# Side-chain changes in a nanobody designed against MarR

## The target and its site

The target was the regulatory protein MarR from Bacteroidaceae, possibly a single domain of it. The site lay mainly on its β-strands and adjoining loops, with helical residues at the margins. The binder was a 126-residue nanobody, numbered sequentially along its chain rather than by an antibody scheme.

Target sequence: MEKESAAFRELMLQLFRTRMTFRRAVQRALKKTEAGITFEMLQVLRCLWEEQGISQQVLAERIAKGKAALSNLIMNLEKKNYVYRLENPSDRRNKQVFLSEEGSLFYKRISIALDAIYESAGVAIGLEKVKSMSADLKLTGDVLEKV

Starting nanobody: QVQLVESGGGLVQAGGSLRLSCAASGRTSSIFLVGWFRQAPGKEREIVGAIPSYHDAAYYADSVRGRVTISRDYAQNTVYLQMNSLKPEDTAVYYCAAILEQPPTIYLIESTFDYWGQGTQVTVSS

All structures and binding effects described here were predicted by computation, not measured in a laboratory. Each design was made from the working design, the best one so far, and compared with it.

## CDR1 and CDR3 along the target strand

The first design had serine in place of Leu33, a CDR1 residue that only grazed target Leu86. In silico, the change lowered affinity, and it was dropped. No reliable bound pose emerged. So faint a contact hardly explained the loss, although the leucine may have supported neighbouring binder loops.

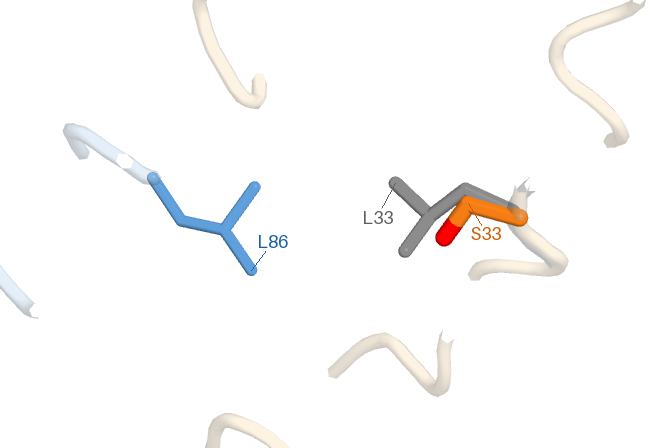
Serine in place of Leu33, laid onto the earlier pose near target Leu86, with the old side chain gray, the new one orange and the target blue. Dashes in these pictures mark polar contacts in a single prediction; a bond that most other predictions lack is treated as absent in the text.

In CDR3, threonine was put in place of Ile106, which lay against target Leu86 and formed backbone hydrogen bonds with target Arg85 and Glu87. Predicted affinity stood below that of the working design, so isoleucine stayed. The complex could not be modelled with confidence. Threonine keeps the β-branch but is smaller and polar, probably a poor partner for a leucine.

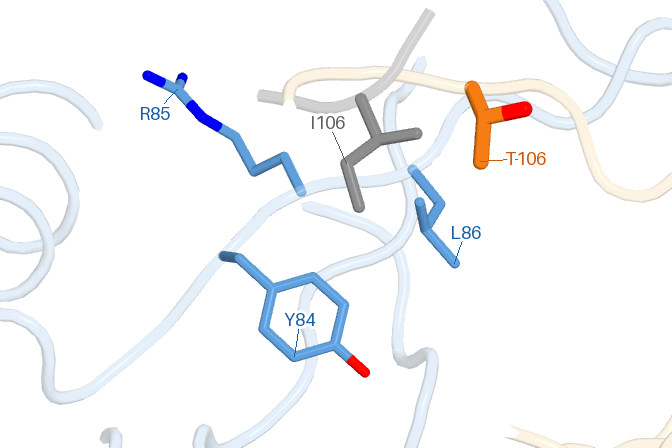
Threonine in place of Ile106, with target Tyr84, Arg85 and Leu86.

The next design carried tyrosine in place of Leu108, which rested on target Leu86 and Glu87 and shared a backbone hydrogen bond with the latter. Against the working design, it lost heavily on predicted affinity and was discarded. It had no dependable pose. A rigid ring may have been too bulky where the two backbones met.

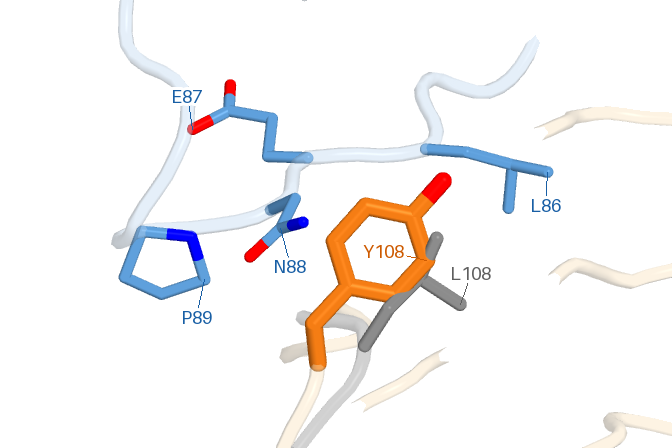
Tyrosine in place of Leu108, laid onto the earlier pose beside target Leu86, Glu87, Asn88 and Pro89.

Tryptophan was then tried in place of Ile106, the residue that paired with the target strand and contacted its Leu86. With this change, modelled binding weakened, and isoleucine was retained. The placement of the binder was uncertain. Taken with the threonine result, this suggested that the position needed a particular size and shape as well as hydrophobicity.

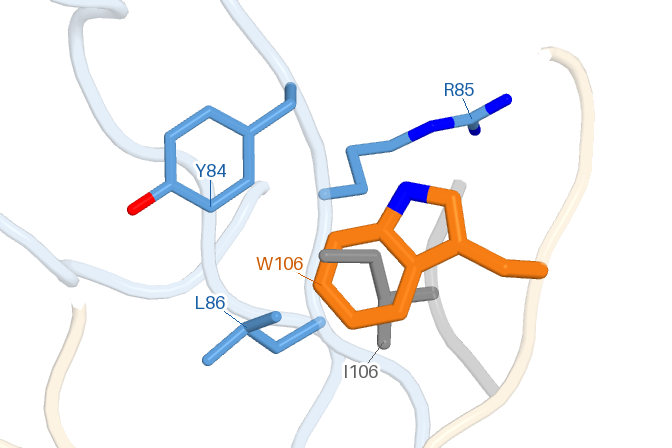
Tryptophan in place of Ile106, laid onto the earlier pose beside target Tyr84, Arg85 and Leu86.

Another design had glutamine in place of Thr105, which leaned on target Glu87. This change within CDR3 had an essentially neutral influence on predicted binding and was not adopted. The glutamine lay against target Arg85 instead, apparently trading one surface contact for another of similar worth.

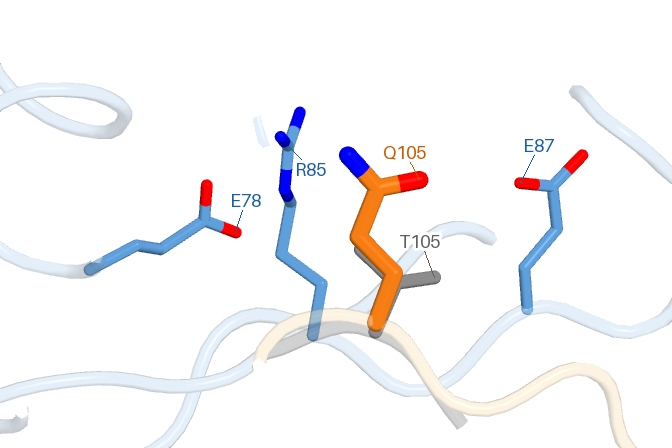
Glutamine in place of Thr105, with target Glu78, Arg85 and Glu87.

Asparagine was put in place of Pro103, a CDR3 residue at the very edge of contact with target Tyr84. The resulting binder was predicted to grip the target more firmly and became the working design. Asparagine was just as marginal to Tyr84, so contacts did not explain the gain. Removing the proline ring may have let the loop settle more easily.

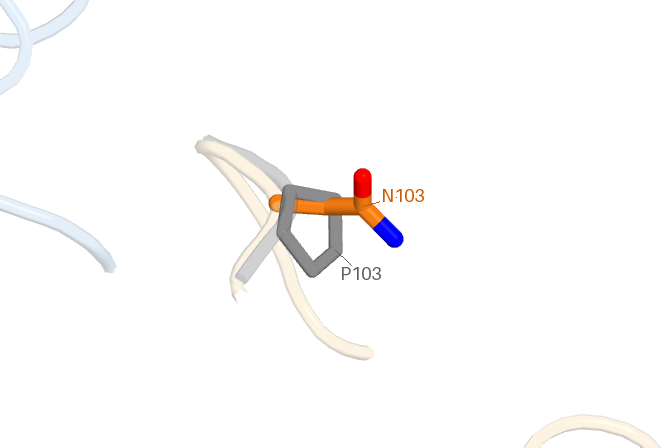
Asparagine in place of Pro103, with no target residue close enough to be drawn.

With Asn103 present, tryptophan was again tested in place of Ile106, still set against target Leu86 and backbone-bonded to target Arg85 and Glu87. In silico, affinity fell sharply, and the design was set aside. Again no trustworthy pose was found, suggesting that the altered loop had made no room for an indole ring.

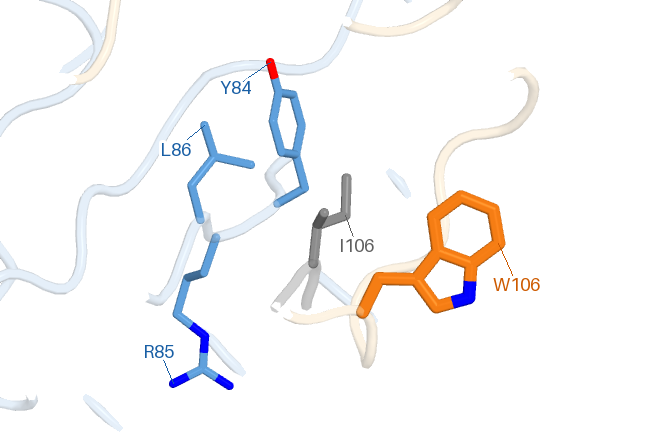
Tryptophan in place of Ile106, laid onto the pose of the Asn103 design beside target Tyr84, Arg85 and Leu86.

Phenylalanine was introduced in place of Leu108, the neighbour of target Leu86 and backbone partner of target Glu87. Computed affinity stood far below that of the working design, so leucine stayed. No convincing complex was obtained. Because phenylalanine lacks tyrosine's hydroxyl, the ring itself was the likely difficulty in both designs.

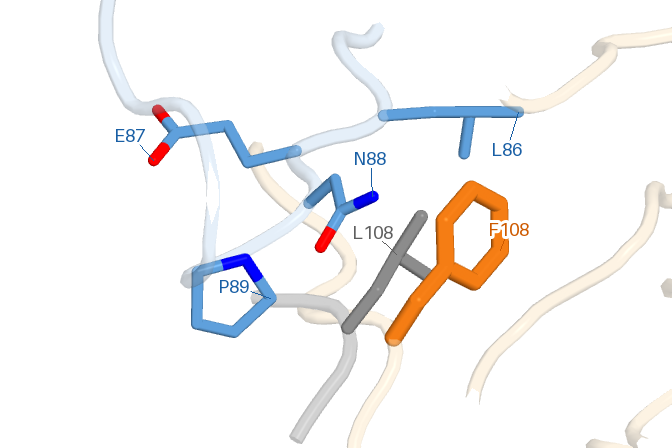
Phenylalanine in place of Leu108, with target Leu86, Glu87, Asn88 and Pro89.

## CDR2 and CDR3 on neighbouring strands

One design combined glutamine in place of Tyr59 with serine in place of Ile106. The CDR2 tyrosine had hydrogen-bonded to target Asn88 and lain on target Gln96, while the isoleucine had paired with the strand at target Leu86. Against the working design, the variant lost by a wide margin on predicted affinity, and neither change was kept. Its pose was unresolved. Serine would give up hydrophobic contact, but the effects of the two changes could not be separated.

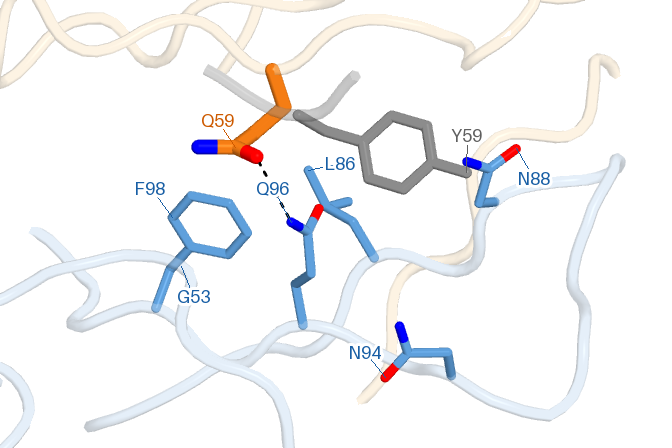
Glutamine in place of Tyr59, with target Gly53, Leu86, Asn88, Asn94, Gln96 and Phe98.

Next came asparagine in place of Pro104, which touched target Glu78 and made a backbone hydrogen bond with target Arg85. Modelled binding held about steady, and the working design kept its proline. Asparagine preserved both interactions, suggesting that the backbone mattered more here than the side chain.

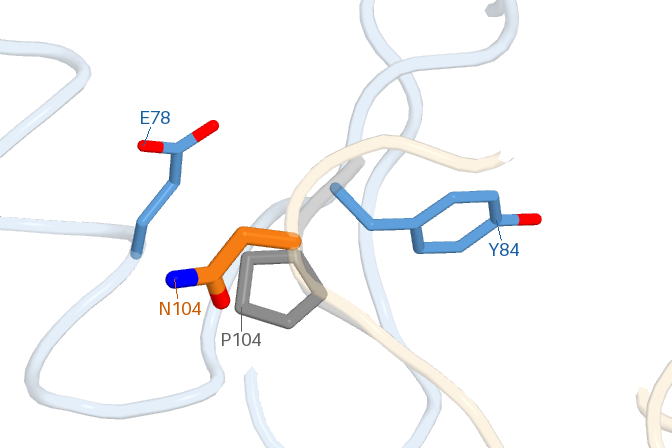
Asparagine in place of Pro104, with target Glu78 and Tyr84.

Proline was tried in place of Tyr59, removing the ring that lay on target Gln96 and hydrogen-bonded to target Asn88. This change within CDR2 disfavored predicted binding and was dropped. Proline contacted target Leu86 instead. Binder Ile106 gained contact with target Tyr84, while binder Ala57 lost target Gln52. The new nonpolar contacts probably did not make up for the lost hydrogen bond, and proline may also have strained the backbone.

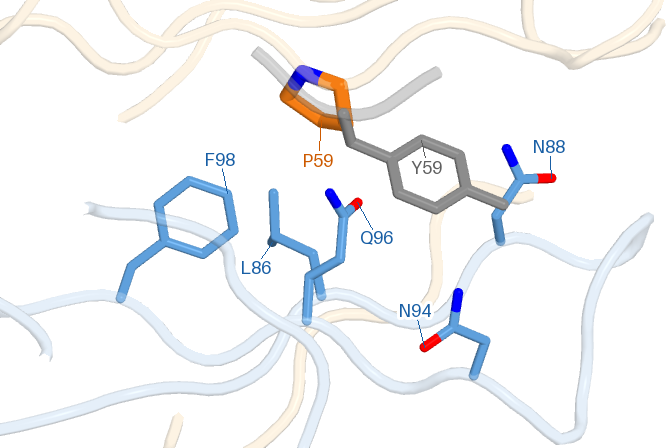
Proline in place of Tyr59, with target Leu86, Asn88, Asn94, Gln96 and Phe98.

Histidine was then put in place of Tyr59, facing the same target amides, Asn88 and Gln96. This yielded a binder predicted to grip more firmly, which became the working design. Histidine hydrogen-bonded to both amides and rested against Asn88, so a smaller ring able to donate and accept hydrogen bonds seemed to suit this polar patch.

The rest of CDR2 also readjusted. Binder Pro52 met target Phe98, binder His55 hydrogen-bonded to target Tyr84, and the backbone of binder Ala58 bonded to target Gln96. Binder Tyr54, however, lost its hold on target Tyr84 and its hydrogen bond to the backbone of target Leu99.

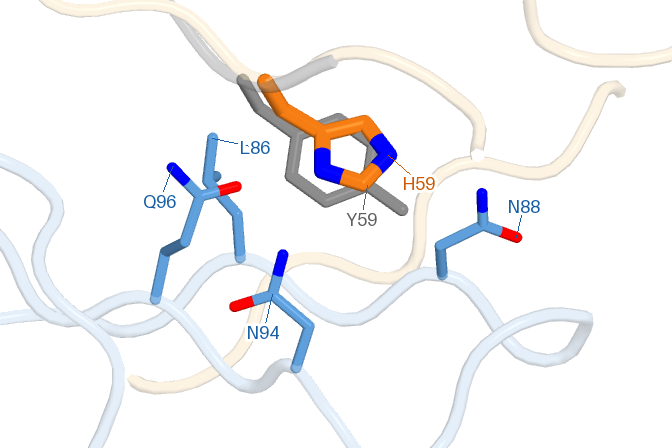
Histidine in place of Tyr59, with target Leu86, Asn88, Asn94 and Gln96.

## Around the CDR2 tip

The following design had asparagine in place of Tyr54 and threonine in place of His55. The tyrosine had by then been lying against target Glu101 and Ser104, while the histidine touched target Gln52 and Phe98 and hydrogen-bonded to target Tyr84. In silico, the pair raised affinity, and both changes entered the working design. Asn54 recovered the hydrogen bonds to target Tyr84 and the backbone of target Leu99, and Thr55 kept only the Phe98 contact. Shorter side chains may have fitted the readjusted loop better, although neither change could be credited alone.

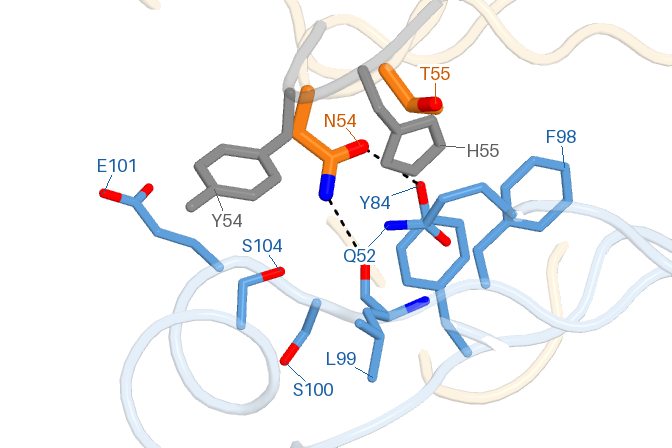
Asparagine in place of Tyr54 and threonine in place of His55, with target Gln52, Tyr84, Phe98, Leu99, Ser100, Glu101 and Ser104.

Glutamate was tested in place of Thr55, which sat against target Phe98. Predicted affinity stood far below that of the working design, so threonine remained. No credible pose was obtained. A carboxylate pressed against an aromatic face would probably shed water without finding a compensating partner.

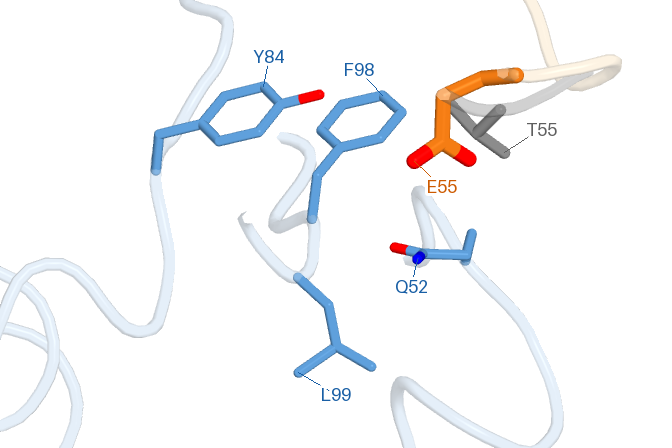
Glutamate in place of Thr55, laid onto the earlier pose beside target Gln52, Tyr84, Phe98 and Leu99.

A further design had valine in place of Ala57, which touched target Gln52, and valine in place of Ile109, which touched target Pro89. Against the working design, it roughly tied on predicted affinity and was not carried forward. Both contacts persisted, and Val57 also reached target Phe98. Either both conservative changes mattered little or their effects cancelled.

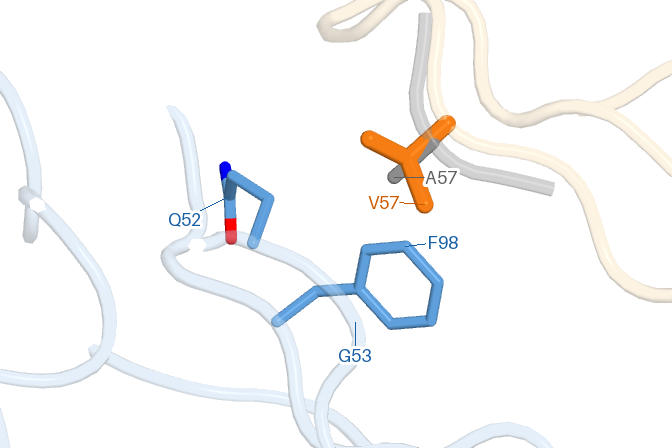
Valine in place of Ala57, with target Gln52, Gly53 and Phe98.

Aspartate in place of Asn54 was combined with valine in place of Ile106. The asparagine had hydrogen-bonded to target Tyr84 and the backbone of target Leu99, and the isoleucine had lain on target Leu86 while pairing with its strand. With these changes, modelled binding weakened greatly, and both were rejected. The binder could not be placed reliably. Aspartate would remove a hydrogen-bond donor and bring negative charge near target Glu101, while valine would cover less of Leu86. Either or both could have been responsible.

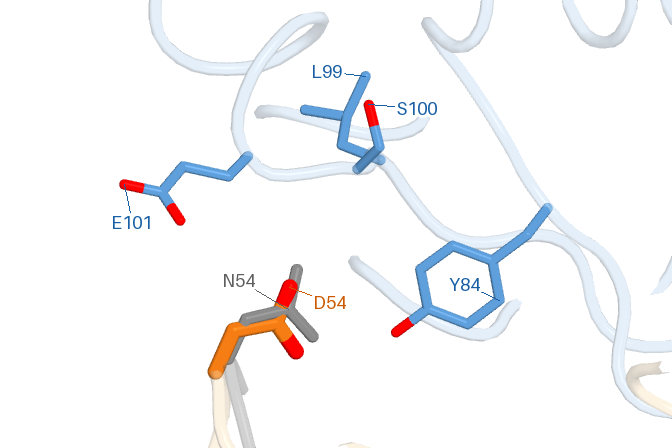
Aspartate in place of Asn54, laid onto the earlier pose beside target Tyr84, Leu99, Ser100 and Glu101.

## The assembled interface

The best design carried asparagine in place of Tyr54, threonine in place of His55, histidine in place of Tyr59 and asparagine in place of Pro103. It was predicted to bind far better than the starting nanobody, with moderate confidence in the modelled interface.

Final nanobody: QVQLVESGGGLVQAGGSLRLSCAASGRTSSIFLVGWFRQAPGKEREIVGAIPSNTDAAHYADSVRGRVTISRDYAQNTVYLQMNSLKPEDTAVYYCAAILEQNPTIYLIESTFDYWGQGTQVTVSS

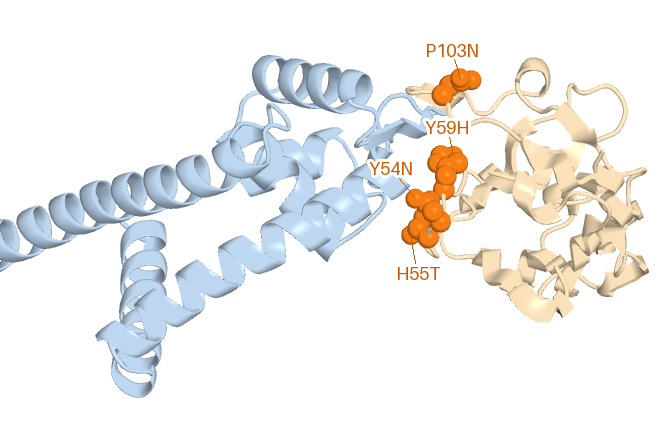
The whole final complex, with the target pale blue, the binder pale orange and side chains that differ from the start as orange spheres.

In that model, binder Pro104, Ile106 and Leu108 paired through their backbones with target Arg85 and Glu87. Binder Phe32, Pro52 and Gln102 surrounded target Tyr84, and His59 hydrogen-bonded to target Asn88, Asn94 and Gln96. Target Asp91 formed a salt bridge with framework Arg65 but also lay close to the like-charged framework Asp62; neither framework position was varied.

The predictions favored keeping the CDR3 strand pairing and the binder's aliphatic residues around target Leu86: isoleucine at 106 and leucine at 33 and 108. In CDR2, they favored histidine at 59 for the target's amides, and asparagine at 54 together with threonine at 55 for the patch formed by target Tyr84, Phe98 and Leu99. Asparagine was preferred to proline at binder position 103, while 104, 105 and, as a pair, 57 and 109 tolerated the alternatives tried. The predictions argued against aromatic rings at 106 or 108, small polar residues at 33 or 106, proline at 59, glutamate at 55 and, less certainly, aspartate at 54.